# A minibinder for a Herpetosiphon GCN5-related N-acetyltransferase

Target sequence: MQLSTERGDLTLRAAQTDEWQAYRRLRLMALQQHPSFFGSDYAQNAAEPDRYWQERMANLDPTKQQTFVAVHESQFVAMVGIRRFTDPKSSHQADIWGVYTDPNWRGNGLSRQLLGMAEAWAWQQSVQIIRLAVNVANTSAIQLYTRCGYAVYGVEPMAIYYEGIYHDELLMTKKNIQHRTDLD

Starting minibinder: MKEITVSGGLDEDELDKVIDKAFELLKEEYPWADDNLIKALLKAVFVPHPDDDDDDDYTYEFGDVVVKSKGRKPNKNSLETLEKILKKKR

Predicted starting complex, target first:
């Protein structure tokens, strides 16, 4: 998918396995900018050697997970991760993670578009329900997910601890209704 | 004064003011409830959901607040979650 913006042209697509440097850059930016919105730690991830990031990208099974990205001149400026649960009893489920847009590229609807691509990928994999967790302080993400059809089903207390503060998360889901009623 | 009216066509600033009013009303009766959690749940309740496309009027409640909604269906699961949190007495 191609998108023209005032800052330049973007390609929205799945990340490729050889793009570990672009992925690392954006991921570290997200963890540094919003440390309480993500479970992973910036300092721990920033200290990982190149082979950690290379293996993370190289070992992705595209039938089990995808990272959707917005790309400008070989740099990732937004991302949405999605992965299926691996156990046969839960493989009808997927979760969204790592939703982030570079502040310089916000206002172009990138997270909404990438989220739609991730959802379409999941529905095509026979996923029936998509889950996510969002920090209660992340008001823009809560707005995004609600507008995209996600609904709260619970609260995870003390989901993240950062700088002496415990952060609760909203637990949200979106169900795949169309594939159960219309086919065959 | 425990009543709020929500109309279809509100812009984001108007919607935020409705959320702030709902929050202030709830804190009067539920001062023990976590502020960030209540605000987050109110956002999930009041922000438009894609399944809200209908012209009907709705009346619904959470805690001691009554909402009269014109052309905007409430998200049932988010509303039920908010109600459960408010029923916890601490």
């Amino acid at each position: 998918m191609q998108l023209s913006t005032e800052r330049g042209d973007l390609t929205l697509r799945a990340a490729q396995t050889d793009e570990w440097q672009a992925y690392r850059r954006l991921r570290l930016m997200a963890l540094q900018q919003h440390p309480s919105f993500f479970g992973s730690d910036y300092a721990q991830n920033a200290a990982e050697p190149d082979r950690y990031w290379q293996e993370r990208m190289a070992n992705l099974d595209p039938t089990k997970q995808q990272t959707f990205v917005a790309v400008h001149e070989s740099q990732f400026v937004a991302m949405v991760g999605i992965r299926r649960f691996t156990d046969p009893k839960s493989s009808h489920q997927a979760d969204i993670w790592g939703v982030y847009t570079d502040p310089n590229w916000r206002g172009n609807g990138l997270s909404r578009q990438l989220l739609g691509m991730a959802e379409a990928w999941a529905w095509q994999q026979s996923v029936q329900i998509i889950r996510l967790a969002v920090n209660v302080a992340n008001t823009s993400a809560i707005q995004l997910y609600t507008r995209c059809g996600y609904a709260v089903y619970g609260v995870e207390p003390m989901a993240i601890y950062y700088e002496g503060i415990y952060h609760d998360e909203l637990l949200m889901t979106k169900k795949n209704i169309q594939h159960r009623t219309d086919l065959d | 004064m425990k009543e709020i009216t929500v109309s279809g066509g509100l812009d984001e600033d108007e919607l935020d003011k409705v959320i702030d009013k709902a929050f202030e009303l709830l804190k009067e009766e539920y001062p023990w409830a976590d502020d960030n959690l209540i605000k987050a749940l109110l956002k999930a309740v009041f922000v438009p959901h894609p399944d809200d496309d209908d012209d009907d009027d709705y009346t619904y409640e959470f805690g001691d607040v009554v909402v009269k909604s014109k052309g905007r269906k409430p998200n049932k699961n988010s509303l039920e979650t908010l109600e459960k949190i408010l029923k916890k007495k601490r």

The site on this acetyltransferase comprises a helix bearing Thr139, Ile142, Gln143, Thr146 and Arg147, a turn at Gly149, a strand from Ala151 to Val155, and nearby Val136, Asp168 and Leu170. The binder meets it with its three helices and the loop after helix 2. Below, residues numbered up to 90 belong to the binder and higher numbers to the target.

All structures and changes in binding are computed, not measured. Each trial modifies the best design so far, called the reference, and is compared with it.

## Helix 2, its loop and helix 3

Trial 1. Following Ala40Tyr+Val47Asn, the complex is predicted to be less stable. Ala40 rests on Val136 and Leu170, and Val47 on the target helix. The variant sits in a different pose, with Tyr40 along Val152 to Gly154, hydrogen-bonded to the Tyr153 backbone, and Asn47 bonded to Asp168. The new polar contacts apparently do not repay the loss of the original packing.

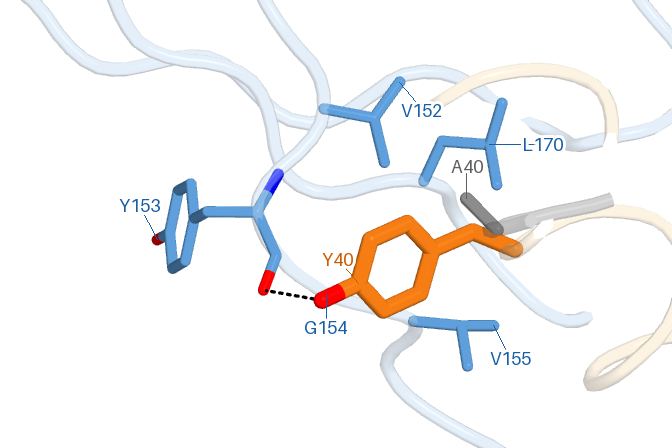
Ala40Tyr near target Val152 to Val155 and Leu170, with the old binder laid onto the new pose; old side chains are gray, new ones orange and target residues blue. In every panel, a dashed line is a polar contact in that particular model; a bond that most other predictions lack is treated as absent in the text.

Trial 2. Taken as a pair, Asn77Trp+Thr81Met appears to disfavor predicted binding strongly. Trp77, like the asparagine, only grazes Ala151 and Val152. Where Thr81 touches Val152 and Gly154, the longer Met81 reaches Gly154 and Val155. Ser78 loses its hydrogen bond to the Val152 backbone, suggesting that helix 3 is unseated from the strand.

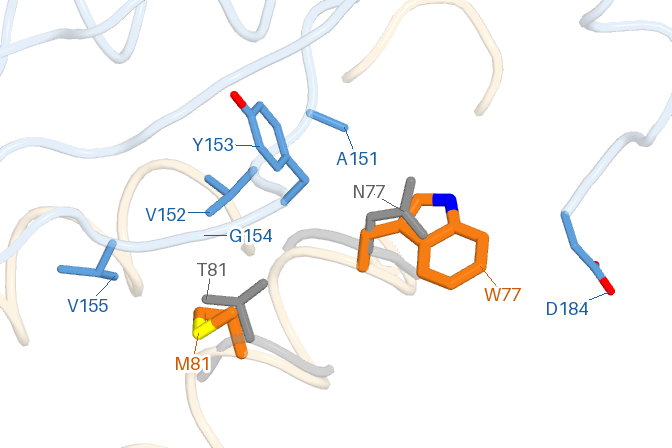
Asn77Trp+Thr81Met with target Ala151 to Val155 and Asp184.

Trial 3. The Ala44Gln+Ser78Ala variant is dropped, with far worse predicted binding. No reliable pose emerges, so only the old contacts offer clues. Ala44 lies just within reach of Ile142, Thr146 and Val152, where glutamine may not fit, and Ala78 lacks the hydroxyl that bonds to the strand.

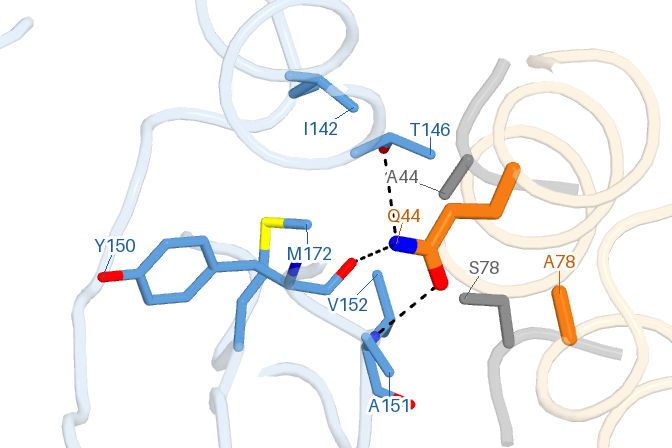
Ala44Gln+Ser78Ala with target Ile142, Thr146, Tyr150 to Val152 and Met172.

Trial 4. Against the target, the Ala44Leu+Ser78Gln form is predicted to perform far worse than the reference. Its placement is again uncertain. Leucine is nonpolar and glutamine can form hydrogen bonds, but both are larger than what they replace, so space may be the problem.

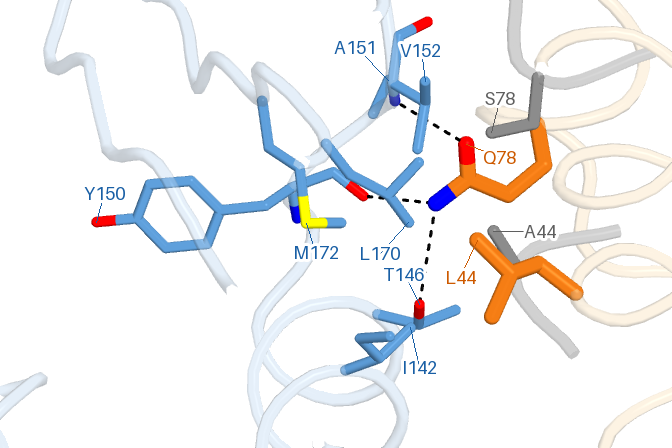
Ala44Leu+Ser78Gln with target Ile142, Thr146, Tyr150 to Val152, Leu170 and Met172.

Trial 5. The Lys43Ile+Tyr60Val variant is predicted to bind more strongly and becomes the reference. Lys43 lies against Thr139 and Ile142; Ile43 keeps both and adds Gln143, plausibly covering this patch better without bringing a charge. Position 60, in a binder strand, has no lasting target contact either way, though an indirect effect is possible. Elsewhere, Leu41 gains Val152, Thr81 leaves Gly154, and Glu12 loses its hydrogen bond to Gln143.

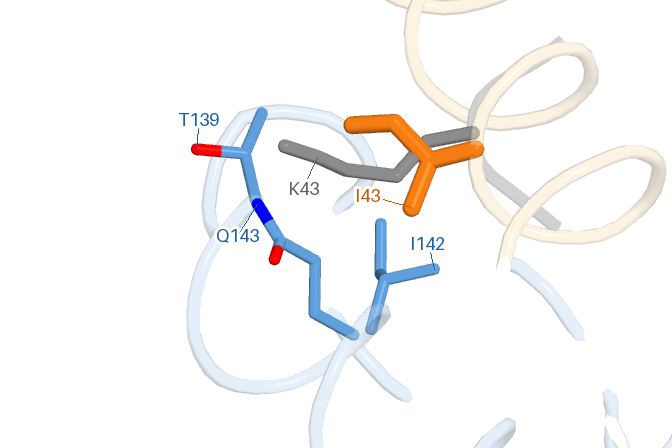
Lys43Ile with target Thr139, Ile142 and Gln143.

Trial 6. Following Leu37Trp+Thr81Ser, the modelled complex is less stable. Leu37 touches Val155, while Trp37 also spreads over Val136, Pro157 and Asp168 and hydrogen-bonds to the aspartate. Ser81 still meets Val152, with one methyl group fewer than threonine. The broader contact does not explain the decline.

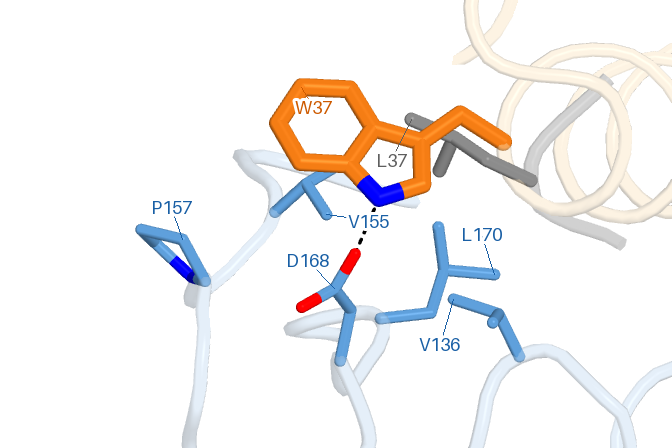
Leu37Trp with target Val136, Val155, Pro157, Asp168 and Leu170.

Trial 7. Together, Ala40Leu+Ala44Leu appears to weaken predicted binding greatly. The binder has no dependable pose. These alanines sit one turn apart, facing Val136 and Leu170 and, more loosely, Ile142, Thr146 and Val152. Leucine suits such surroundings chemically, but its bulk may hold helix 2 off the surface.

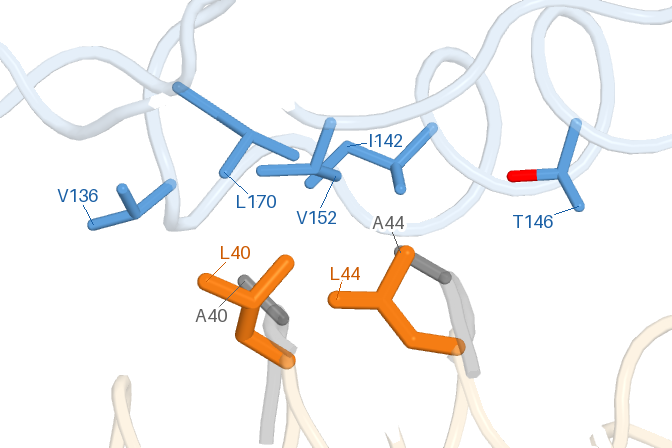
Ala40Leu+Ala44Leu with target Val136, Ile142, Thr146, Val152 and Leu170.

Trial 8. The Leu37Tyr+Ala44Met variant is set aside, as its computed binding is far worse. Tyr37 keeps Val155, adds Val136 and hydrogen-bonds to Asp168, while Met44 presses on Val152. Thr81 gains Gly154 and Ile85 gains Val155, but Ala40 loses Val136 and Leu170, and Leu41 loses Val152. The middle of helix 2 seems to be pried away, consistent with crowding at position 44.

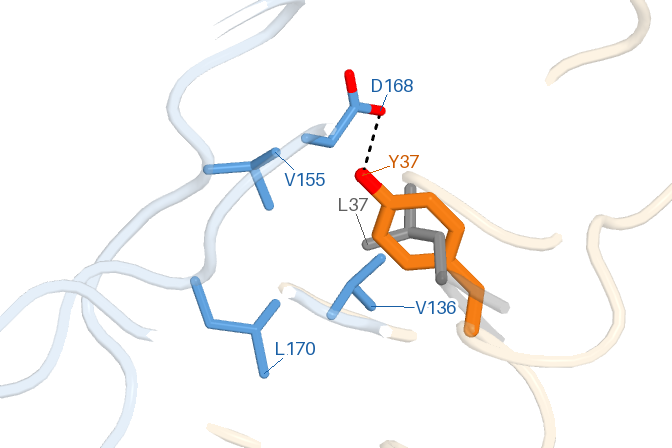
Leu37Tyr with target Val136, Val155, Asp168 and Leu170.

## The target's turn, strand and helix

Trial 9. Against the target, the His49Val+Thr81Phe form is expected to perform worse than the reference. His49 lies on Thr146 and Gly149 and hydrogen-bonds to the backbone of Gly149 and Tyr150. Valine cannot make these bonds and only brushes the turn, while Pro50 loses Cys148 and Gly149. Phe81 extends from Val152 to Tyr153 and Gly154, Leu37 gains Val136 and Lys39 gains Thr139, apparently without making up for the loosened loop.

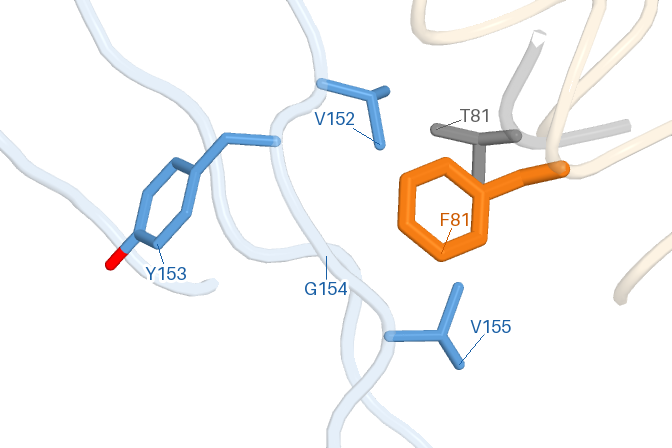
Thr81Phe with target Val152 to Val155.

Trial 10. The Glu12Trp+Ser78Phe variant is predicted to bind much less strongly than the reference. Glu12, now only marginally touching Arg147, gives way to a tryptophan against Gln143. Phe78 keeps serine's contact with Val152 but cannot form its backbone hydrogen bond, and Leu41 also loses Val152. Ring packing seems a poor exchange for these polar groups.

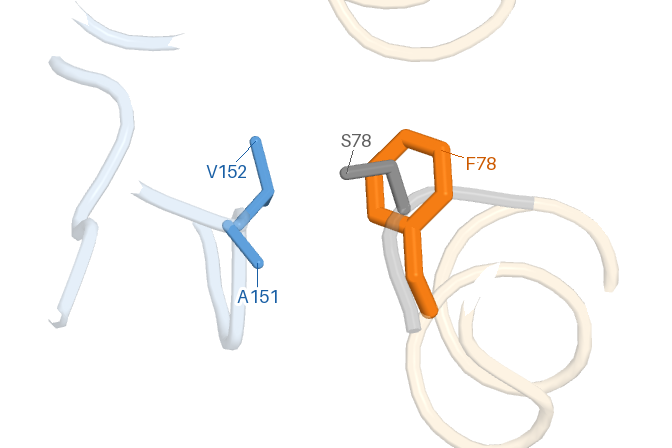
Ser78Phe with target Ala151 and Val152.

Trial 11. Following His49Ser+Ser78Ile, the predicted complex is less stable. Ser49 is polar but probably too short to reach histidine's backbone partners, and it hardly meets Thr146 and Gly149. Ile78 touches Val152 without a hydrogen bond, and both Leu41 and Thr81 lose that residue. The turn and the strand are thus loosened together.

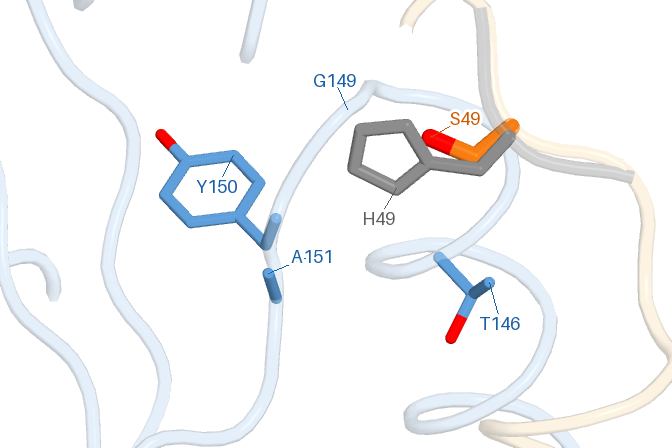
His49Ser with target Thr146 and Gly149 to Ala151.

Trial 12. In combination, Ile43Lys+Thr81Ala appears to disfavor modelled binding strongly. The restored lysine touches only Thr139, giving up Ile142 and Gln143, while the smaller Ala81 still meets Val152. This supports a role for isoleucine in trial 5, although the alanine may share in the loss.

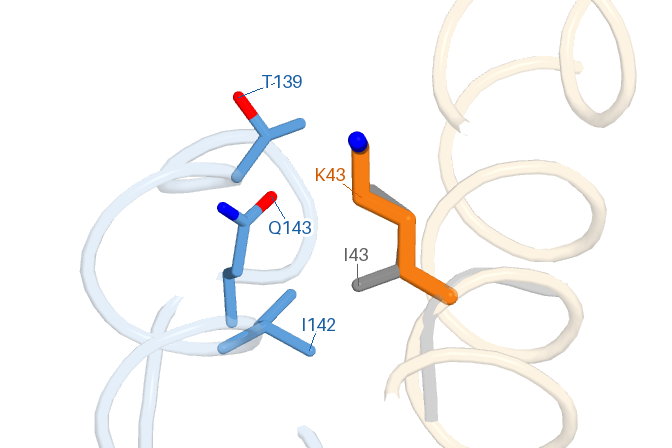
Ile43Lys with target Thr139, Ile142 and Gln143.

Trial 13. The Glu12Asp+Thr81Val variant is kept as the new reference, with better predicted binding. Asp12 forms a salt bridge with Arg147, which the longer glutamate scarcely touches in the previous reference. Val81 keeps threonine's branched shape, trades its hydroxyl for a methyl, and adds Tyr153 to the Val152 contact. Either substitution, or both, could account for the gain.

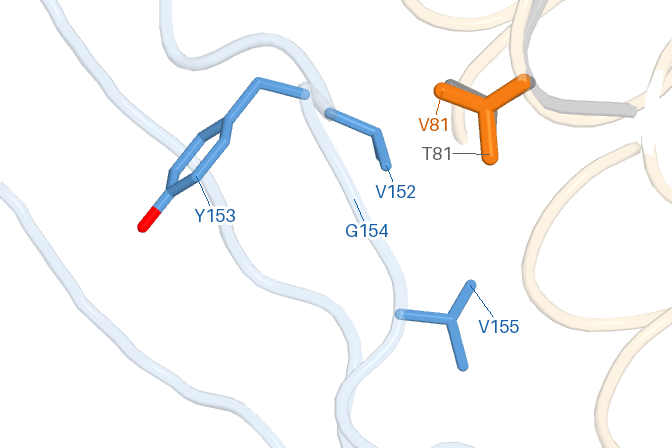
Thr81Val with target Val152 to Val155.

## Positions away from the interface

Trial 14. Against the target, the Asp20Asn+Lys89Gly form is predicted to perform about on a par with the reference, which stays in place. Neither position, one in helix 1 and one in the tail, holds a steady target contact before or after, which fits the result.

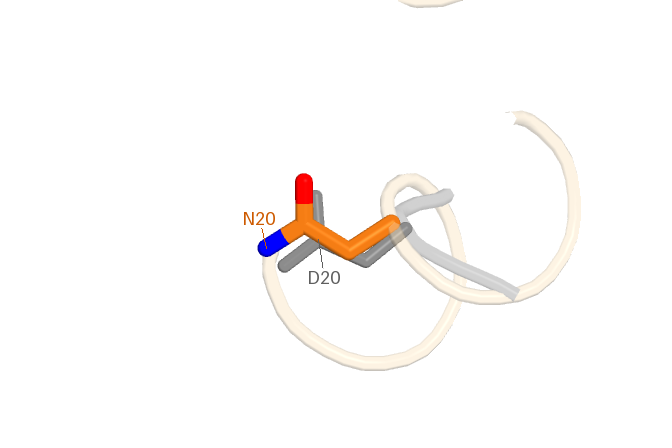
Asp20Asn, with no target residue close enough to draw.

Trial 15. The Ser7Lys+Ser69Gln variant is expected to bind less strongly than the reference. Both positions lie in binder strands and make no consistent contact with the target in either form, so contacts leave this result unexplained.

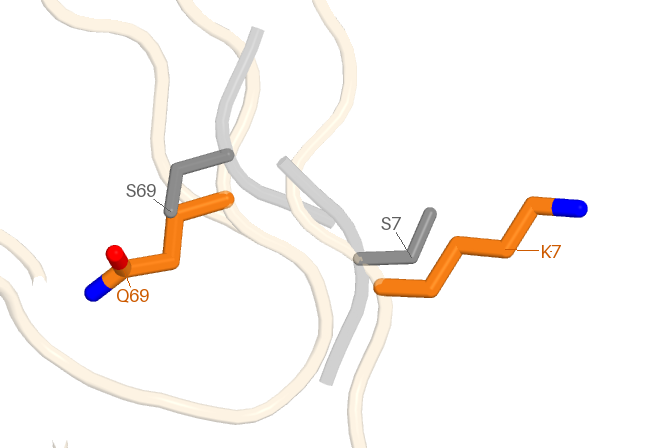
Ser7Lys+Ser69Gln, with no target residue close enough to draw.

## The resulting design

The best design comes from trial 13 and carries Glu12Asp+Lys43Ile+Tyr60Val+Thr81Val. It is predicted to bind far better than the start, with a confidently modelled interface.

Final sequence: MKEITVSGGLDDDELDKVIDKAFELLKEEYPWADDNLIKALLIAVFVPHPDDDDDDDYTVEFGDVVVKSKGRKPNKNSLEVLEKILKKKR

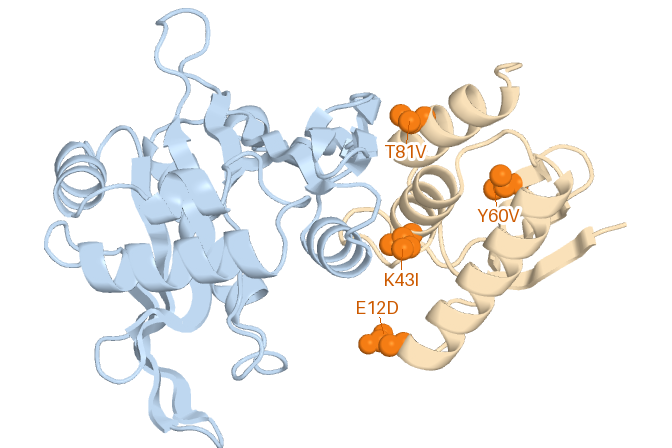
The whole final complex, with the target pale blue, the binder pale orange and side chains that differ from the start as orange spheres.

## What the target wants from a binder

Every trial pairs substitutions, so preferences at single positions are inferences. The predictions favor a close-fitting, nonpolar helix 2: Leu37 on Val155, Ala40 on Val136 and Leu170, Leu41 on Val152 and Leu170, and Ile43 on Thr139, Ile142 and Gln143, with a small residue at 44. Val47, Pro48 and Pro50 cover the end of the target helix, and a compact, branched Val81 lies on Val152 and Tyr153.

The favored polar contacts are His49 to the backbone of Gly149 and Tyr150, Ser78 to the backbone of Val152, and Asp12 to Arg147. Asp34 remains near the like-charged Asp168, a possible repulsion that no trial tests.

The predictions argue against enlarging Ala40 or Ala44, replacing His49 or Ser78, or returning lysine to position 43. Aromatic residues at 37 and 81 add contacts, yet the variants carrying them are all predicted to bind less well.